User: The target is a DUF523 domain-containing protein, possibly a single domain of it: MPGRAEGGKPQPRLSQDDSALTHTTPKILISACLLGQPVRYDGKGKPLSHPAIDRWRQEGRLVTICPEMAGGMPVPRPPAEIENGASGLDVLEGRARVLEVAGGDVTAQFIAGAERALAFARANGCTYALLIDGSPSCGSVAIYDGSFFGLKHPGNGVTAALFEKAGIAVFSPADIDRLAALTS
The starting design is a 68-residue minibinder: DEEELDDEEMEEMKKIYELYVRLLKLLRKAKDAGDKEAAAKYQRELEDNGFGKNAWLMFPGYQAYIYQ

In silico complex, binder last:
Amino acid sequence: MPGRAEGGKPQPRLSQDDSALTHTTPKILISACLLGQPVRYDGKGKPLSHPAIDRWRQEGRLVTICPEMAGGMPVPRPPAEIENGASGLDVLEGRARVLEVAGGDVTAQFIAGAERALAFARANGCTYALLIDGSPSCGSVAIYDGSFFGLKHPGNGVTAALFEKAGIAVFSPADIDRLAALTS
Amino acid sequence: DEEELDDEEMEEMKKIYELYVRLLKLLRKAKDAGDKEAAAKYQRELEDNGFGKNAWLMFPGYQAYIYQ
Repeated sequence: MPGRAEGGKPQPRLSQDDSALTHTTPKILISACLLGQPVRYDGKGKPLSHPAIDRWRQEGRLVTICPEMAGGMPVPRPPAEIENGASGLDVLEGRARVLEVAGGDVTAQFIAGAERALAFARANGCTYALLIDGSPSCGSVAIYDGSFFGLKHPGNGVTAALFEKAGIAVFSPADIDRLAALTS
Repeated sequence: DEEELDDEEMEEMKKIYELYVRLLKLLRKAKDAGDKEAAAKYQRELEDNGFGKNAWLMFPGYQAYIYQ
């Protein structure tokens, strides 16, 4: 009696590629300036001192990038803001530009940098990002409103918006304790 | 070697910066509208006030205040 209902129970998939890639410790993509790299528009870093950063470094969890430089922006560079109180999603969808104070349109560079940062995050298994706030690329709580007068509004920069759309949870330095708890 | 702007110096820097940004916004608006005559006017006003292509470097203390 042949008992070969070949599909009586679905057989486990035997692809070695899935088995080889199924387990990783989640990594955190971090803005390079938060580790002290001199990549901000003025050529400075903005190093963040916190025990969780030391722990993540020791555990090999940190993946470092500056999305603005990945998009081809130099250091130093004129400050840039997303125009007209818009946010990063508006930029990604073609409704707003990223403009430098000196008049340059750097929308293409910011989009390319965000896309390269996402590709880098995916290639390294990042499920979280810790990104500097305020930046027209990395900001995730408040960003400058395009006035160039120091005024902020709630919103995401271009990279932060792309990451959220892609399912990478973005944290600012103000939320580092929450990220530390999630990654303990 | 660290020189911090006092309140009077910061206020003066703010006034110069605001003129710079205002002229650049007017130039941008003229360019977006295709108004070449207005764009040439605002480009001349930038030059007449000493705002060359590297003028954004003239405001390091004030920009540090803004972008902190």
Where does it sit?

Model: Mostly against target loops. In the binder's first helix, Tyr17, Glu18 and Val21 gather around target Phe148 and Phe149, Leu24 and Arg28 meet target Ala102 and Gly103, and Asp32 pairs with target Arg97. Binder Trp56 lies along target Pro76 to Pro78, while the third helix reaches target Tyr41, Pro79, Glu81 and Tyr144. All structures and binding outcomes here are computed predictions, unconfirmed by measurement.

User: Call the running best the template. What do V21H, W56Q and Y67W do together?

Model: The variant underperforms badly in silico. No reliable pose emerges, so its contacts are unknown. Two hydrophobic contact residues turn polar and binder Tyr67 gives way to a larger ring; any of these could be responsible.

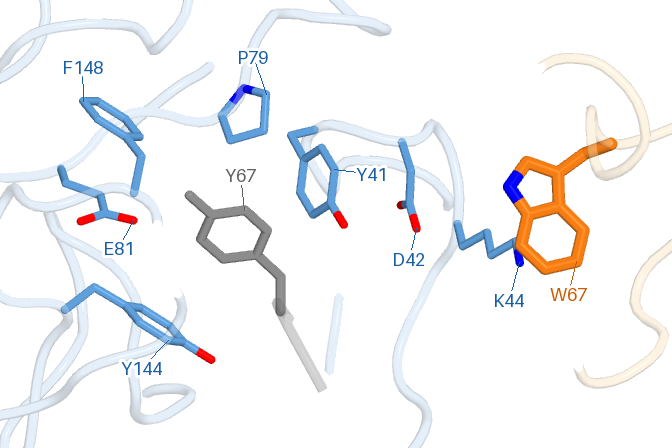
Y67W overlaid on the template's pose near target Tyr41, Pro79, Glu81 and Tyr144, with the old side chain gray, the new orange and target residues blue. Here and below, any dashes link polar atoms that lie close in one sampled model; some don't hold up in repeat predictions, and the text doesn't count them.

User: And E18K, D32I and I66H?

Model: They are predicted to be strongly deleterious, and the binder cannot be placed with confidence. Isoleucine cannot keep the salt bridge to target Arg97, but its share of the loss is unclear.

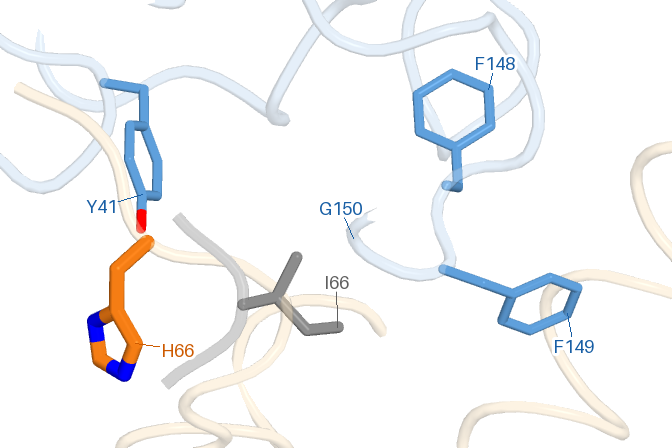
I66H overlaid on the template's pose, near target Tyr41, Phe148 and Phe149.

User: What about E18K alone?

Model: It is predicted to be neutral, and is not kept. Lysine rests against target Phe149 as glutamate does, so the sign of the charge seems unimportant. That points toward D32I or I66H in the previous variant.

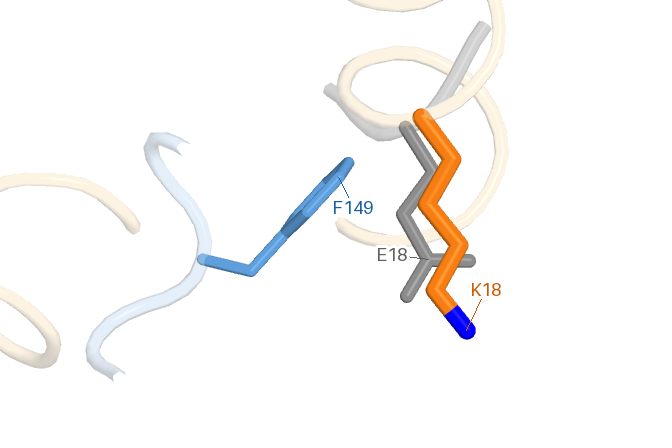
E18K beside target Phe149.

User: How does Q63F fare?

Model: It outperforms the starting design in silico and becomes the template. This third-helix position keeps its backbone hydrogen bond to target Tyr41 and its contact with Pro79, while the ring adds packing against target Tyr41 and Val101. A hydrophobic side chain probably suits this nonpolar patch better.

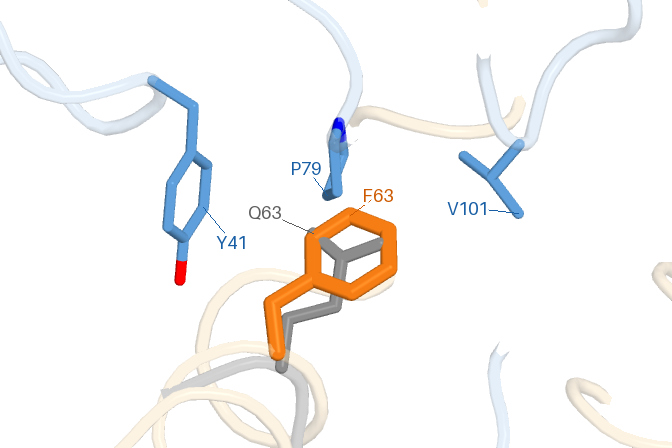
Q63F among target Tyr41, Pro79 and Val101.

User: And Y67L?

Model: It is far inferior by the score. Leucine still touches target Pro79 and Tyr144, gaining a backbone hydrogen bond to the latter, but loses the hydrogen bonds to target Arg40 and Glu81. Both it and binder Phe63 stop packing against target Tyr41. Tyrosine's reach and hydroxyl likely matter here.

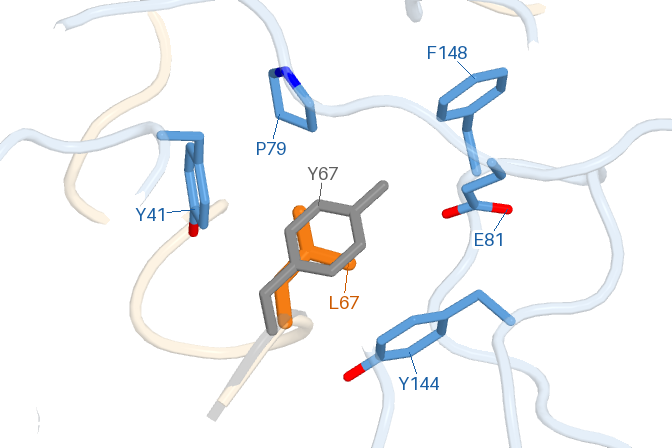
Y67L among target Tyr41, Pro79, Glu81 and Tyr144.

User: What of E18T with F63L?

Model: The pair is predicted to be beneficial and joins the template. Binder Thr18 stays against target Phe149, and Leu63 holds target Tyr41 and Pro79 while giving up Val101. Elsewhere, binder Glu2 gains a salt bridge to target Lys44, and Trp56 reaches target Pro79. Position 63 evidently needs no ring, though neither change can take sole credit.

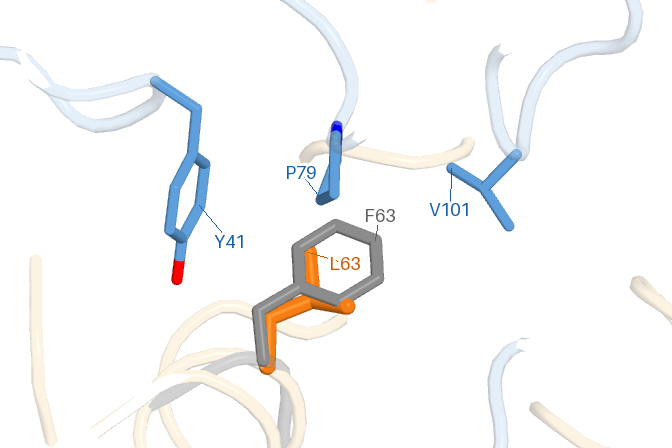
F63L among target Tyr41, Pro79 and Val101.

User: Y17L with D32Y?

Model: This variant underperforms heavily in silico and has no dependable pose. In the template, Tyr17 touches target Val101 and Phe149 and hydrogen-bonds to the Phe148 backbone, while Asp32 pairs with target Arg97. Removing either the tyrosine or the charge could be costly.

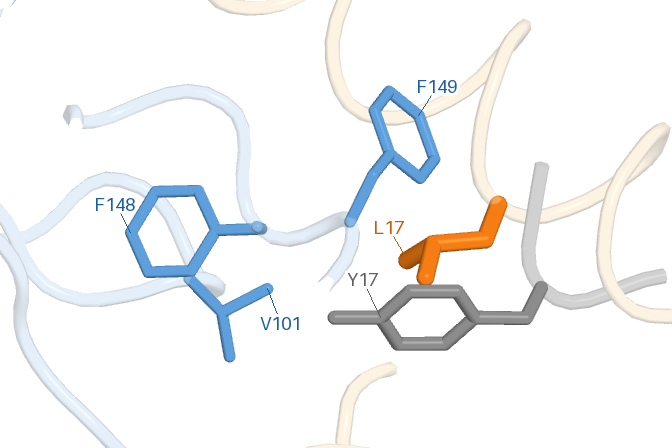
Y17L near target Val101, Phe148 and Phe149.

User: How about D7P, L24Q and L57K?

Model: The variant is superior by the score, and all three carry forward. Binder Gln24 keeps leucine's contact with target Ala102 and adds a hydrogen bond to its backbone. Binder Pro7 has no stable target contact, and Lys57 only grazes target Pro76. Binder Lys25 also gains a bond to the target Gly146 backbone, and Arg28 settles against target Leu99. An amide meeting exposed backbone is a plausible cause, but is not isolated.

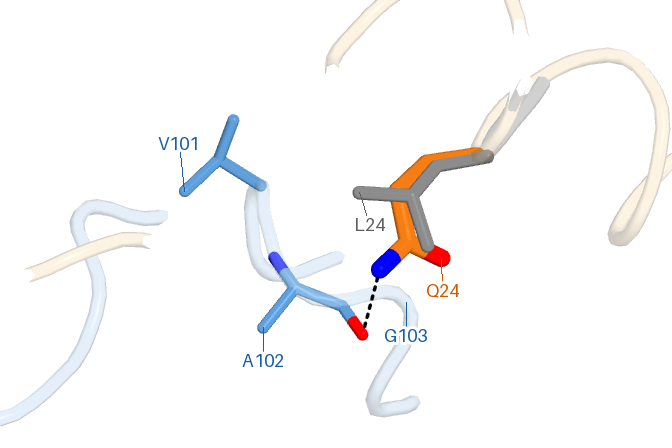
L24Q beside target Val101, Ala102 and Gly103.

User: And L27H with A64P?

Model: They are predicted to be deleterious. Neither position engages the target much, before or after. However, binder Leu63 loses its backbone bond to target Tyr41 and Arg28 leaves target Leu99, although Gln68 gains a backbone bond to target Tyr144. Proline may distort the third helix.

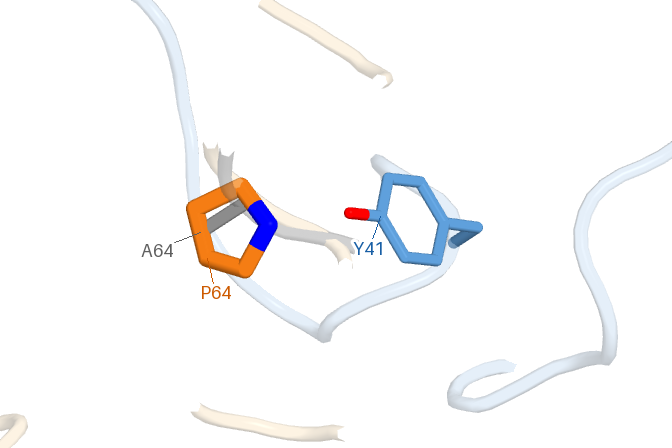
A64P near target Tyr41.

User: What do E2V and V21S do?

Model: The variant underperforms in silico. Binder position 2 has no lasting contact in either this template or the variant. Ser21 keeps target Phe149 but loses Phe148, and binder Lys25 loses its bond to target Gly146. Small, polar serine probably covers those rings less well than valine.

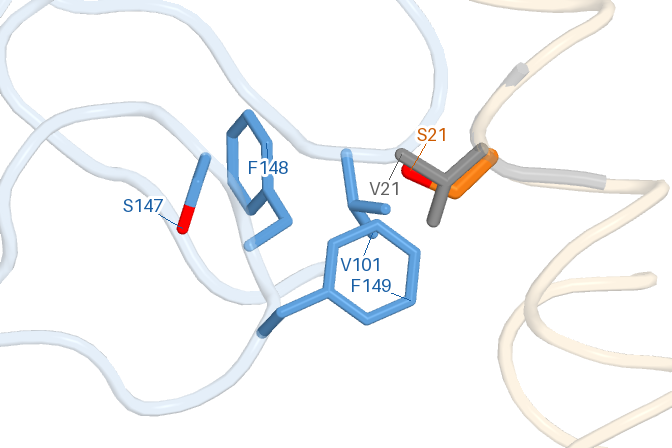
V21S near target Phe148 and Phe149.

User: V21M, R28S and D32E?

Model: That combination is far inferior by the score. Binder Met21 adds contact with target Val101, and Glu32 preserves the salt bridge. But Ser28 merely brushes target Gly103, lacking arginine's hydrogen bond there and its packing against Leu99. Binder Gln24 and Lys25 also lose their bonds to the target backbone, which extra packing apparently cannot offset.

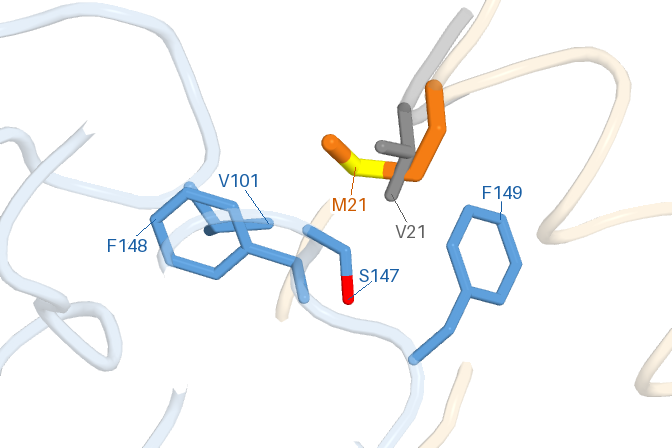
V21M near target Val101, Phe148 and Phe149.

User: What about K25Q?

Model: It is level with the template by the score, so lysine stays. Glutamine keeps the hydrogen bond to the target Ser147 backbone but not to Gly146, suggesting that the latter is dispensable.

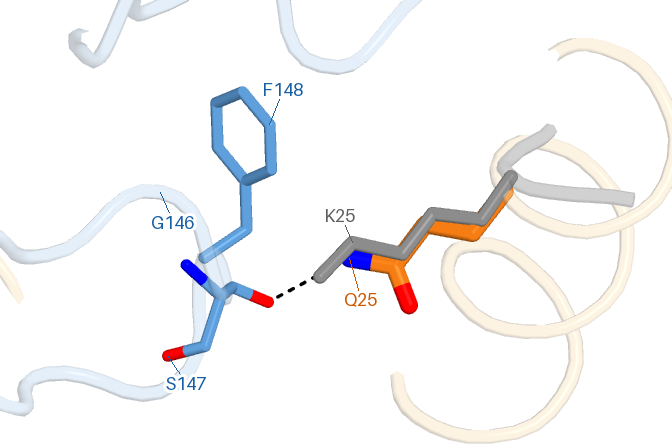
K25Q beside target Gly146 and Ser147.

User: And V21Q with Y67W?

Model: The pair is predicted to be strongly deleterious. Binder Gln21 still touches both target phenylalanines. Trp67 keeps a hydrogen bond to target Glu81 but trades target Arg40 and Tyr41 for Val101 and Phe148, and binder Leu63 loses its backbone bond to Tyr41. The larger ring may displace the third helix, though burying polar Gln21 could also hurt.

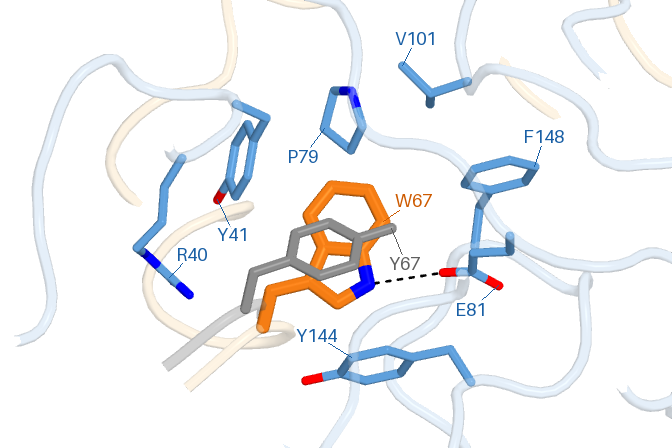
Y67W among target Arg40, Tyr41, Glu81, Val101 and Phe148.

User: How do R28E, L63E and Y67F fare?

Model: They underperform severely in silico, leaving no trustworthy pose. Acids replace the binder's arginine at target Leu99 and Gly103 and its leucine at target Tyr41 and Pro79, while phenylalanine lacks a hydroxyl for target Glu81. Their effects cannot be separated.

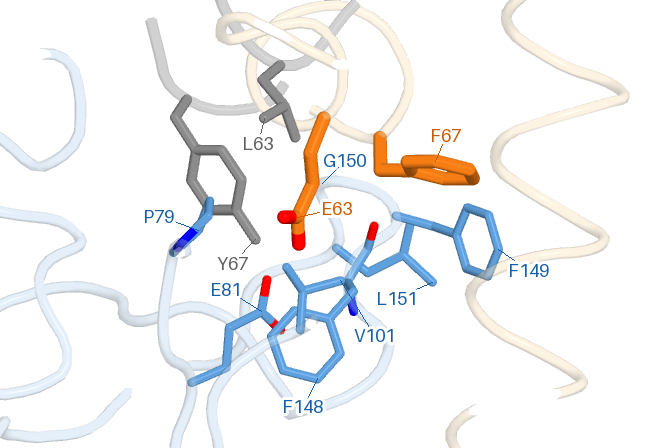
Y67F and L63E overlaid on the template's pose, near target Pro79, Glu81 and Val101.

User: R28K with K57F?

Model: By the score, this variant is far inferior. Binder Phe57 now lies against target Pro76. Lys28 still touches target Leu99 and Gly103 but lacks arginine's hydrogen bond, and binder Gln24 and Lys25 lose theirs to target Ala102 and Gly146. Arginine may position the helix in a way that charge alone cannot, although K57F could contribute.

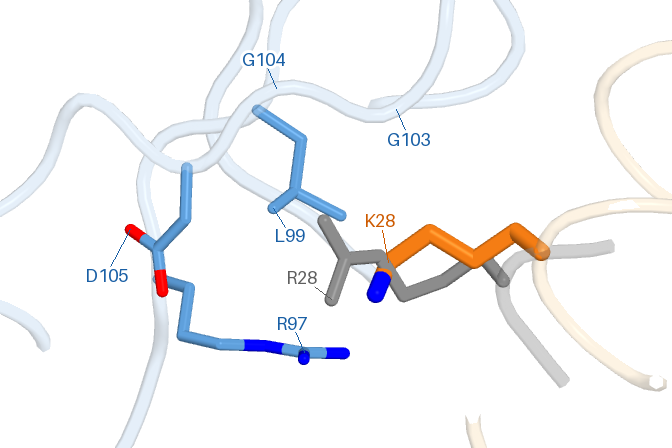
R28K near target Arg97, Leu99 and Gly103.

User: What of E2Q and K25H?

Model: They are predicted to be neutral, and the template stands. Binder position 2 remains unengaged, and His25 gives up lysine's contacts with target Gly146 and Ser147. Those bonds therefore seem to contribute little.

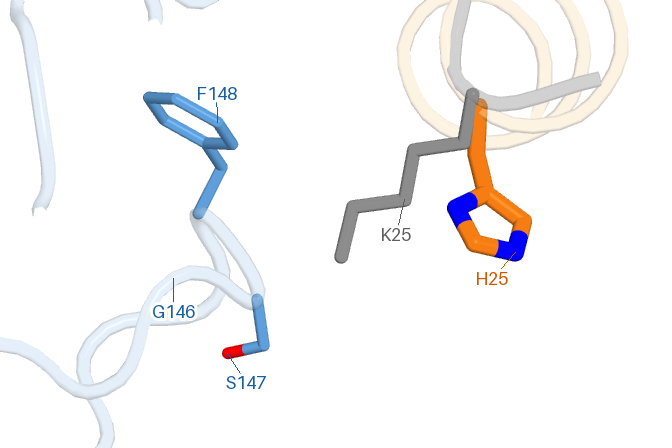
K25H near target Gly146 and Ser147.

User: And E2Q, T18D and L63P?

Model: The variant underperforms by a wide margin in silico. Binder Gln2 has no stable contact, Asp18 scarcely reaches target Phe149, and Pro63 leaves target Tyr41 and Pro79 for Tyr144 and Gly150. Binder Gln24 also loses its bond to target Ala102. Proline, with its constrained backbone and missing amide hydrogen, may drive this shift, but T18D cannot be excluded.

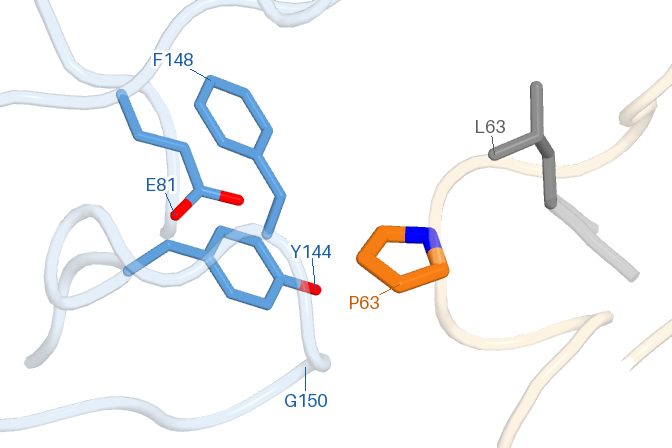
L63P with the template overlaid on the new pose, near target Tyr144 and Gly150.

User: Which design is best overall?

Model: The one carrying D7P, E18T, L24Q, L57K and Q63L, which is far superior to the start by the score and has a confidently predicted interface: DEEELDPEEMEEMKKIYTLYVRLQKLLRKAKDAGDKEAAAKYQRELEDNGFGKNAWKMFPGYLAYIYQ

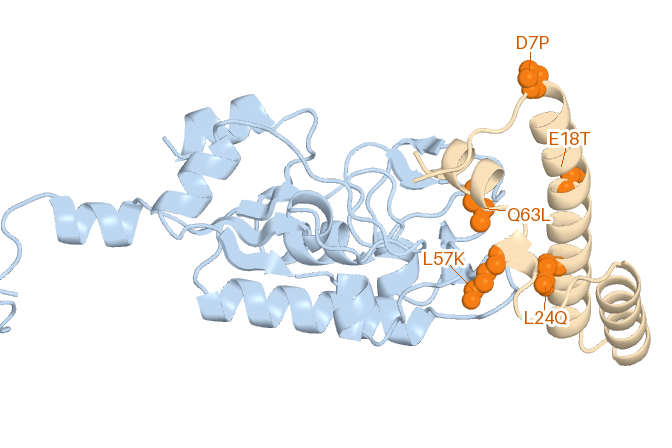
The final complex, with the target pale blue, the binder pale orange and side chains that differ from the start as orange spheres.

User: So what does this target want from a binder?

Model: The predictions favor hydrophobic packing on its loops, edged with hydrogen bonds to their backbone. In the binder's third helix, that means tyrosine at 67, reaching target Tyr41, Pro79, Glu81 and Tyr144, and a hydrophobic residue such as leucine at 63. Single changes support both positions.

The other preferences rest on combined changes. They favor binder Tyr17 and a compact, nonpolar Val21 at target Phe148 and Phe149, with Gln24 and Arg28 bonding to the target Ala102 and Gly103 backbone. An acid at binder 32 faces target Arg97, and Trp56 covers the target's proline-rich loop.

Binder positions 18 and 25 tolerate some variety. The predictions disfavor variants with proline at 63 or 64, polar residues at 21, or replacements for Arg28 or Tyr67, even chemically similar ones.